# Side-chain swaps at the interface of a minibinder and adenylate kinase

Target, adenylate kinase from candidate phyla bacteria: MNSKIKPDIIIYGGPGSGKSTQAELLVKKLHAEHMNMGELLRDAVSRKRAGWQDVKKYMDKGGLVPERITSQLVHNFVAKAPKHRQIVFDGYPRRLLQIKLLRKVQDKFKRQAIMVLVDLPNKVAKERLISRAKIEGRLDDANPKTVVARIKVFQERAKEVTGYYRQQKSLIKINGDQLVEKVARDIWEMVSAL

Starting minibinder, 87 residues: MKVEGIKSVKELKEFLKKHPLSKAKDKKIYVFLNEDGNEVDVLLFEYEGEYYALLIGDFDEYLALFILSKEEFEELVKIAKEKAKKQ

The site spans several target helices and loops. It includes a region around M37, T70 and Y92, a loop from G63 to P66, the arginine pair R94 and R95, and a helical stretch from K145 to E160. All structures and binding outcomes described here come from computation rather than measurement.

Each variant is built on, and compared with, the best design so far, called the working design. Swaps always refer to the binder.

## The central loop and its neighbouring strands

Following F59L and E61Q, the target is predicted to be bound less well than by the starting design. In the binder's central loop, F59 rests against target M37 and R94, while E61 only grazes target G63. The variant cannot be placed reliably on the target. Leucine may fill the space less well than a phenyl ring, though the two swaps are not separated.

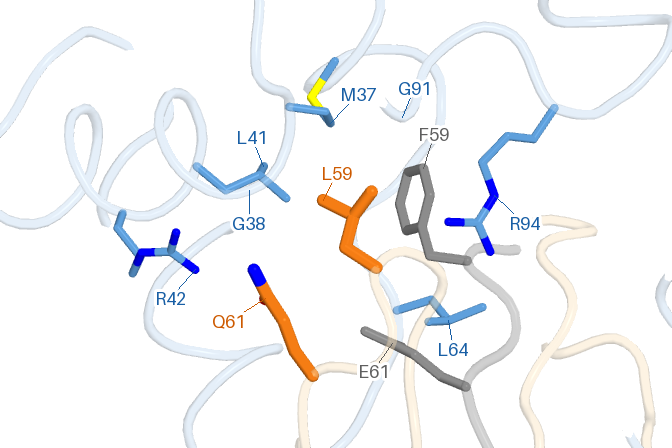
F59L and E61Q near target M37, L64 and R94, with old side chains in gray, new ones in orange and target residues in blue. Only one of the repeated predictions is pictured each time, with dashes for its possible hydrogen bonds; the text follows the consensus of the predictions, so the two can differ.

The expectation for D36S with D41Y is weaker binding. Binder D36 lies against target P66 and forms a salt bridge with target R68, while D41, on the binder's third strand, pairs with target R95 and R157. No dependable arrangement emerges for the variant. Removing two carboxylates that face arginines is a likely cause.

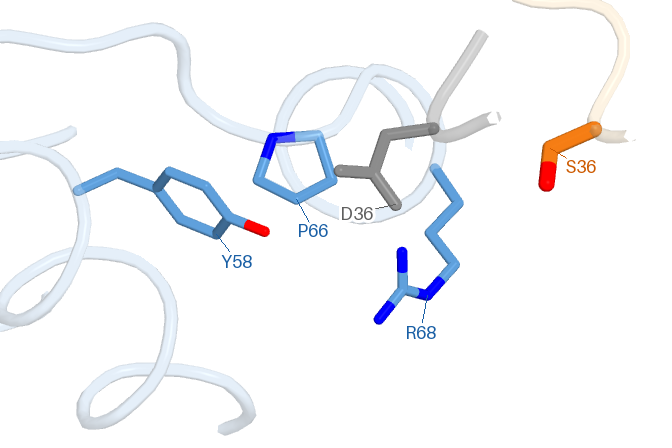
D36S laid onto the earlier pose, beside target Y58, P66 and R68.

The set E50Q, L54F and D58P outperforms the working design in the prediction. On the binder's fourth strand, L54 hardly reaches the target, whereas F54 sits against target T146, A149 and R150. In the loop, binder D58 gives up its hydrogen bonds and a salt bridge with target R95, but its charge also no longer sits near target E67. The new proline contacts target L64 and R95, and binder F59 gains target Y92 and Q98. Binder position 50 makes no stable contact in either form. Fuller packing and less repulsion plausibly explain the gain, and all three swaps are kept.

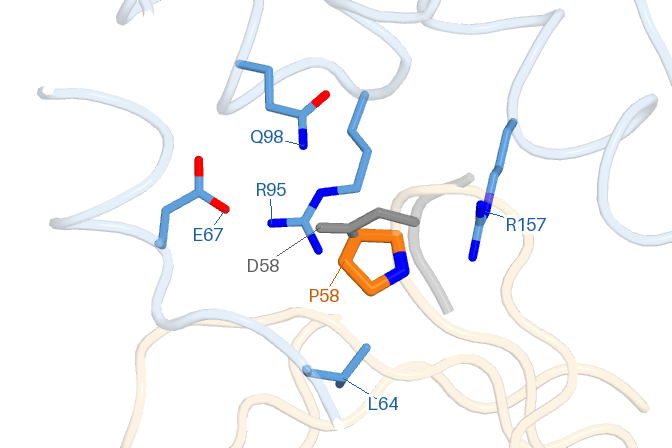
D58P among target L64, E67, R95 and Q98.

With Y47V, P58E and F59N, modelled binding drops sharply. In the working design, binder Y47 covers target P144 and K145, the proline meets target L64 and R95, and binder F59 nestles among target M37, T70, Y92, R94 and Q98. The variant has no trustworthy placement. It loses two aromatic rings and returns an acid to the vicinity of target E67, any of which could contribute.

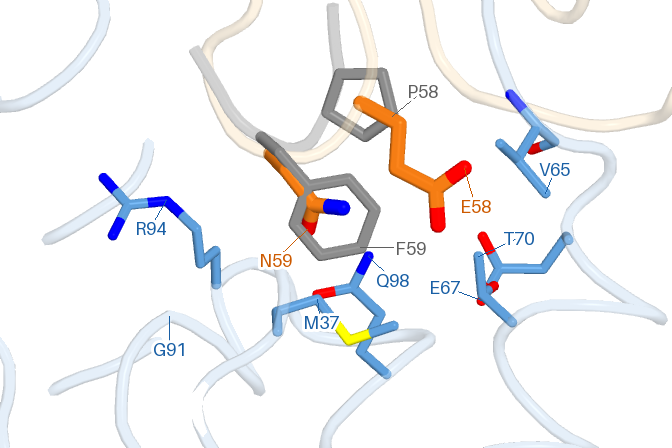
P58E and F59N laid onto the earlier pose, near target M37, E67, T70 and R94.

Against the working design, E4K, K28R and F59Y are predicted to make a far poorer binder. Binder E4 contacts target G63, and binder K28 just brushes target K152; how their replacements sit is unresolved. Tyrosine keeps the ring of F59 but adds a hydroxyl that the pocket may not accommodate. The charge reversal at binder position 4 is another possible cause.

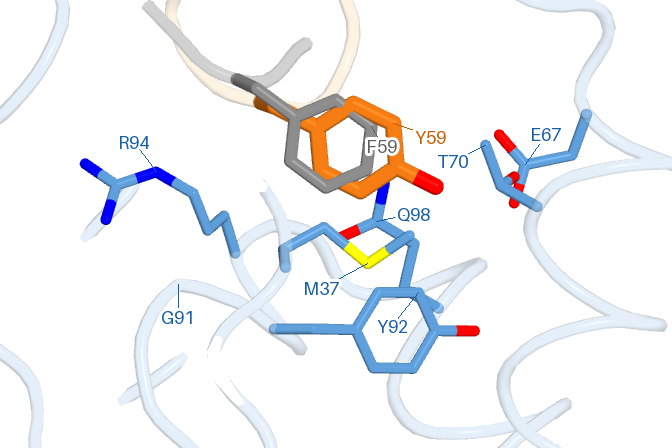
F59Y laid onto the earlier pose, among target M37, T70, Y92 and Q98.

Once K25Q and G57S are in the sequence, computed affinity is much lower. K25, on the binder's first strand, lies against target E156, and the backbone of binder G57 forms a hydrogen bond with target R157. The variant's position is uncertain. Glycine fits tight spaces and allows backbone angles that other residues resist, so even serine may disturb this loop.

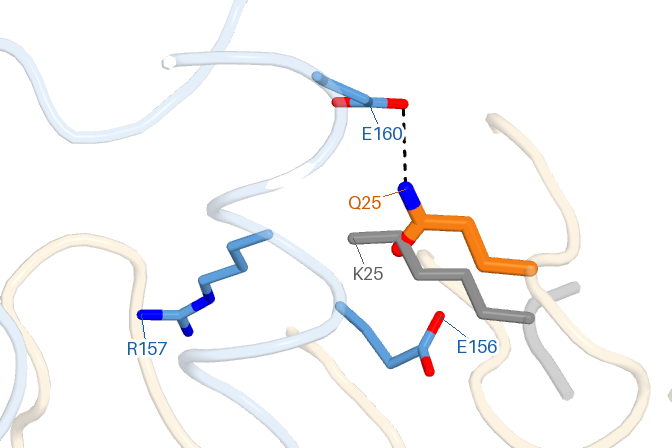
K25Q beside target E156, R157 and E160.

Following D26E and F59D, the target is expected to be held less well than by the working design. Binder D26 forms a salt bridge with target K152, while E26 finds no lasting partner. The binder also sits differently, with D59 pairing with target K19 and lying near the like charge of target D90. An acid appears to be a poor substitute for the ring in its original pocket.

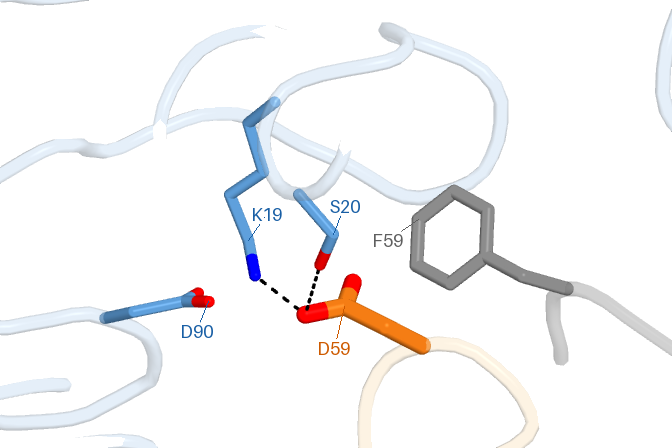
F59D near target K19, S20 and D90, with the old binder laid onto the new pose.

D41K together with L43Q is predicted to weaken binding greatly. Both lie on the binder's third strand, where D41 contacts target V153 and pairs with target R157, and L43 meets target A149. No reliable complex results. Lysine would put a positive charge beside an arginine, and glutamine would make a nonpolar contact polar, so both swaps are suspect.

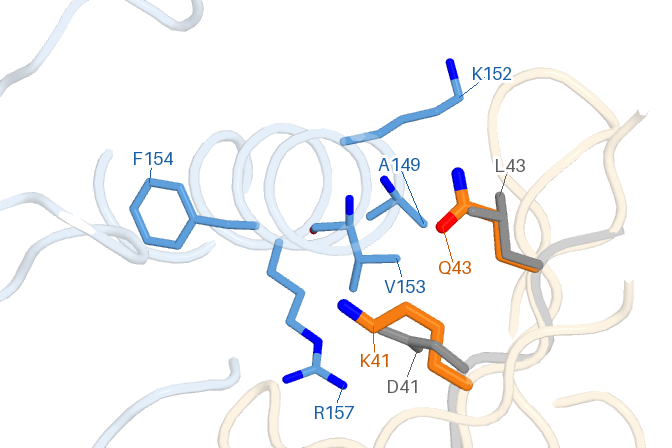
D41K and L43Q laid onto the earlier pose, facing target A149, V153 and R157.

## The K145 end of the target helix and the binder's loops

The pair Y52Q and F59H underperforms the working design in the calculation. Y52, on the binder's fourth strand, leans on target K145, which glutamine scarcely reaches. Binder H59 keeps contact with target Y92 and forms a hydrogen bond with target E67, but loses the rest of the phenylalanine's packing. Binder N38 and Y47 also gain hydrogen bonds, yet these additions apparently do not repay the lost packing.

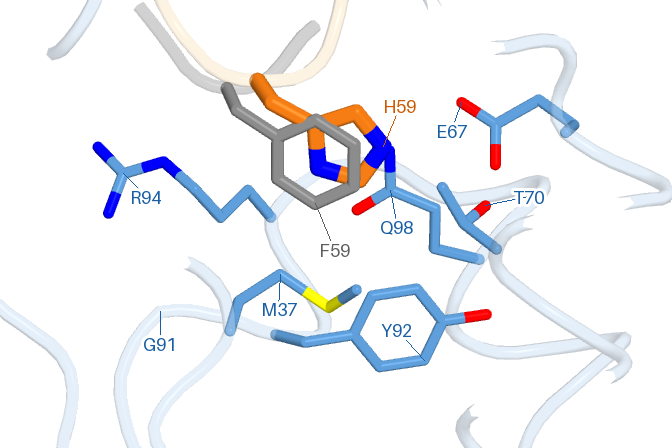
F59H among target M37, E67, T70 and Y92.

With Y52L and Y62H, modelled binding rises. Binder L52 keeps the contact with target K145, and binder H62, like the tyrosine before it, only skims target T146 and R150. Elsewhere, binder E4 and N38 gain hydrogen bonds to the backbone of target L64 and E67, respectively. Binder Y47 reaches target V148, while binder F54 loses target T146. Contacts at the swapped positions do not explain the improvement. Both swaps enter the working design.

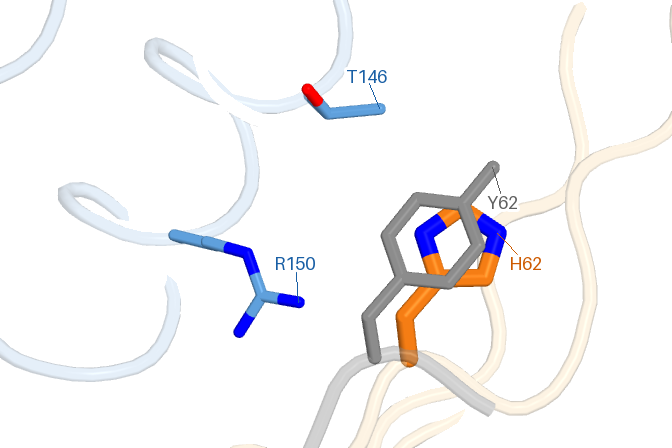
Y62H next to target T146 and R150.

Relative to the working design, E4I and G57W are predicted to leave a much poorer binder. Binder E4 lies along target G63 and L64 and bonds to the latter's backbone, which an isoleucine side chain cannot do. Tryptophan adds great bulk where the binder's backbone meets target R157. Crowding is a reasonable inference, although the variant cannot be positioned with confidence.

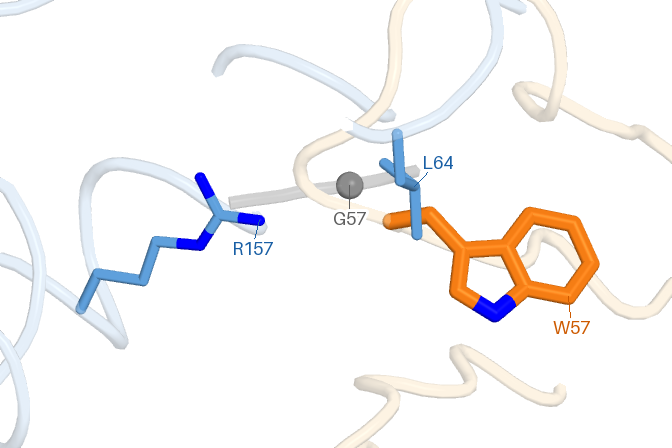
G57W laid onto the earlier pose, with target L64 and R157.

Once D26A and Y47D are in place, predicted affinity is higher. Alanine removes a binder acid from beside target E156. Binder D47 gives up the tyrosine's contacts with target P144 and V148, but engages target K145 through packing, a backbone hydrogen bond and a salt bridge. Binder E48 now pairs with that lysine too. Better charge matching at both places probably outweighs the hydrogen bonds lost by binder E4 and D60. Both swaps are carried forward.

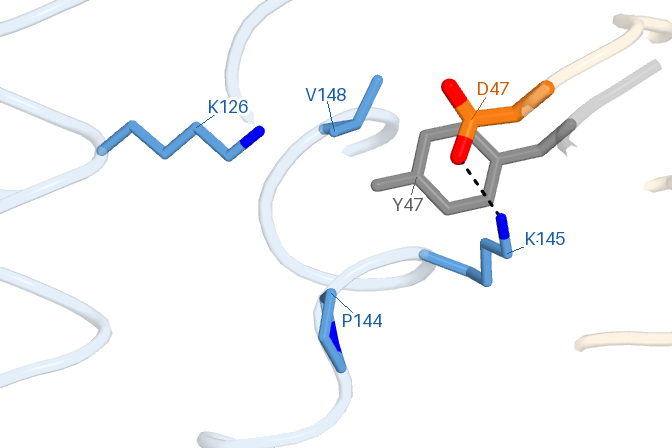
Y47D near target K126, P144, K145 and V148.

Following E48Q and D60N, the target is predicted to be bound far less well. Each swap turns a loop acid into an amide of similar shape. Binder position 48 loses its salt bridge with target K145, and position 60 loses those with target R94 and R157, making a backbone hydrogen bond to target R150 instead. Since size hardly changes, charge seems to matter at one or both positions.

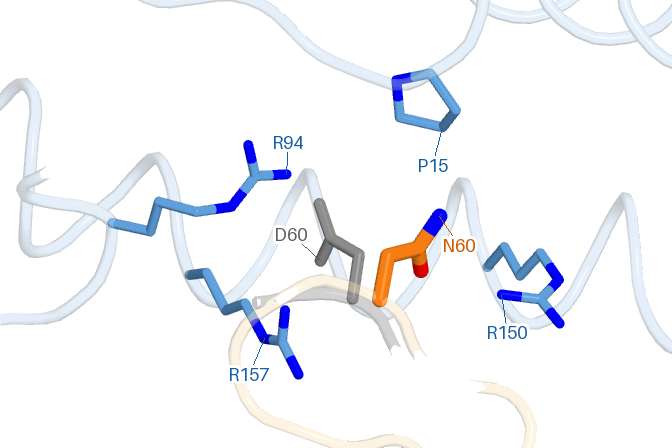
D60N among target R94, R150 and R157.

## Around the target's L64 loop and R95

The expected effect of N38D with F59D is a large loss of binding. Binder N38 rests on target L64 and forms hydrogen bonds with the backbone of target V65 and E67. Unlike asparagine, a charged aspartate side chain cannot donate such bonds. The second swap again puts charge in place of the buried ring. The variant finds no convincing placement, and either change may be responsible.

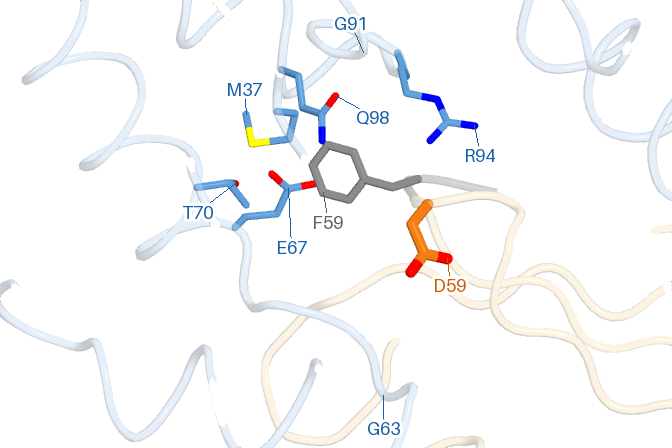
F59D with target M37, E67, T70 and R94.

The set K23H, N38W and F59Q falls below the working design in predicted binding. Binder H23 loses the lysine's salt bridge with target E160. Binder W38 lies against target L64 and P66 but lacks the asparagine's hydrogen bonds, and binder Q59 makes only glancing contact with target T70, R94 and Q98. All three positions give something up, so the cost may be shared.

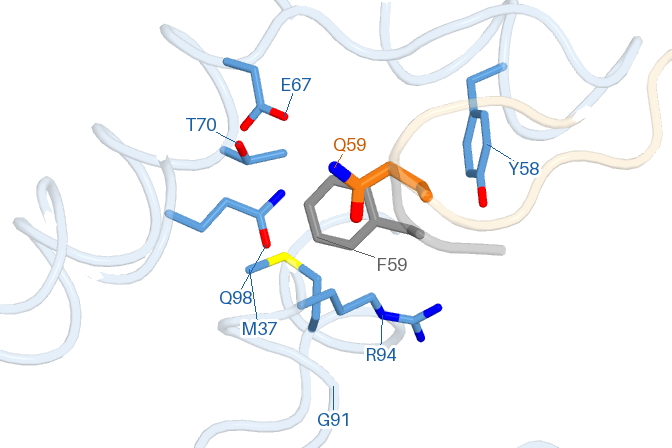
F59Q among target M37, T70, R94 and Q98.

With K2Q and L65S, computed binding drops. Binder K2 has no regular partner, whereas Q2 reaches target K61. On the binder's fifth strand, L65 lightly touches target N143, K145 and T146, and serine loses even that. Binder K25 also loses its salt bridge with target E160, and binder F45 its contact with target A149. The direct changes are small, so the cause may be indirect.

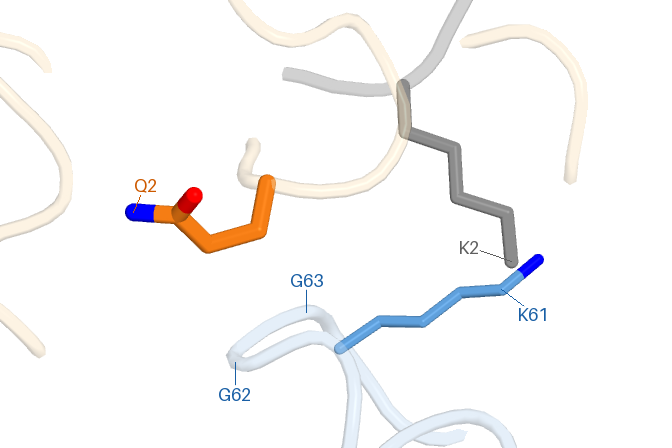
K2Q near target K61, G62 and G63, with the old binder laid onto the new pose.

Compared with the working design, G57L and L63K are predicted to give a far weaker binder. Binder G57 supplies the backbone bond to target R157, and binder L63 makes a nonpolar contact with target L64. The new complex is too uncertain to interpret. As with serine and tryptophan, a side chain at position 57 may not fit, while lysine may be a poor partner for the target's leucine.

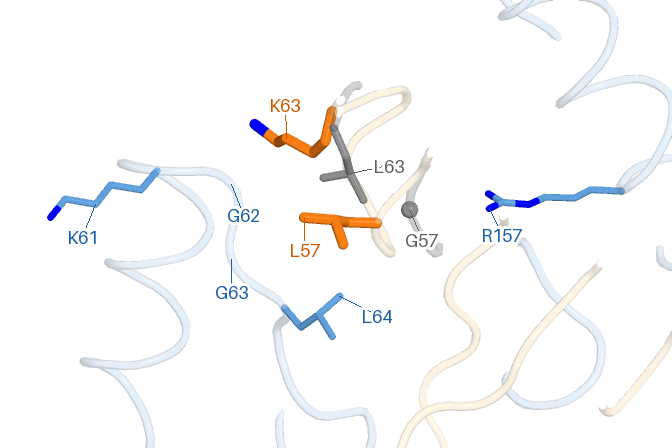
G57L and L63K beside target G63, L64 and R157.

Once I29L and E39H are introduced, predicted affinity is much higher. On the binder's second strand, L29 touches target V153 and E156, just as isoleucine does. On the third, H39 gives up the glutamate's salt bridge with target R95, but stays against that arginine and adds target L97. Binder K27 leaves the like charge of target K159 and contacts target E156, and binder F59 gains a backbone hydrogen bond to target R94. A subtly better overall fit is possible, but the contacts do not clearly account for so large a gain. Both swaps are kept.

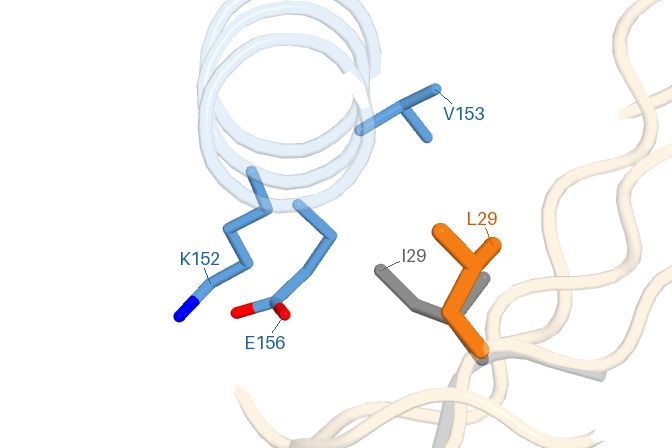
I29L facing target K152, V153 and E156.

## The interface as a whole

The best design carries D26A, I29L, E39H, Y47D, E50Q, Y52L, L54F, D58P and Y62H, and is predicted to bind far better than the starting design.

Its sequence is: MKVEGIKSVKELKEFLKKHPLSKAKAKKLYVFLNEDGNHVDVLLFEDEGQYLAFLIGPFDEHLALFILSKEEFEELVKIAKEKAKKQ

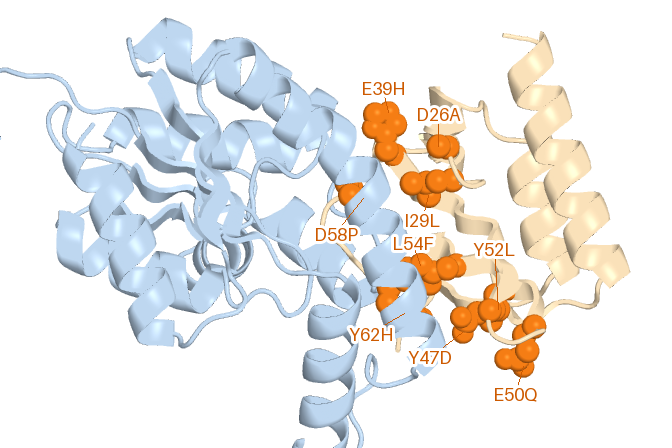
The final complex, with the target in pale blue, the binder in pale orange and side chains that differ from the start as orange spheres.

Every variant combines swaps, so preferences at single positions remain inferences. The most consistent concern the binder's central loop. There the predictions favor glycine at 57, with its backbone bonded to target R157, proline at 58 against target L64, and phenylalanine at 59 among target M37, T70, Y92 and Q98.

They also favor acids opposite the target's basic residues: binder D41 and D60 for target R94, R95 and R157, and binder D47 and E48 for target K145. Not every salt bridge is needed, since improved variants shed those from binder positions 39 and 58 to target R95. Near the target's acidic E156 and E160, the preferred binder has lysines at 23 and 25 and a small neutral residue at 26.

Along the target helix, the favored surface is nonpolar, formed by binder L29, L43, F45, L52, F54 and I56. At the target's L64 loop, binder N38 provides an amide for hydrogen bonds to the backbone and binder L63 a nonpolar contact, while binder H39 lies against target R95 and L97.

The predictions argue against adding a side chain at binder position 57, replacing F59 even with another aromatic residue, or giving up the amide of N38. They likewise disfavor removing the binder's negative charge at 41, 48 or 60, and placing acids beside target E67 or E156.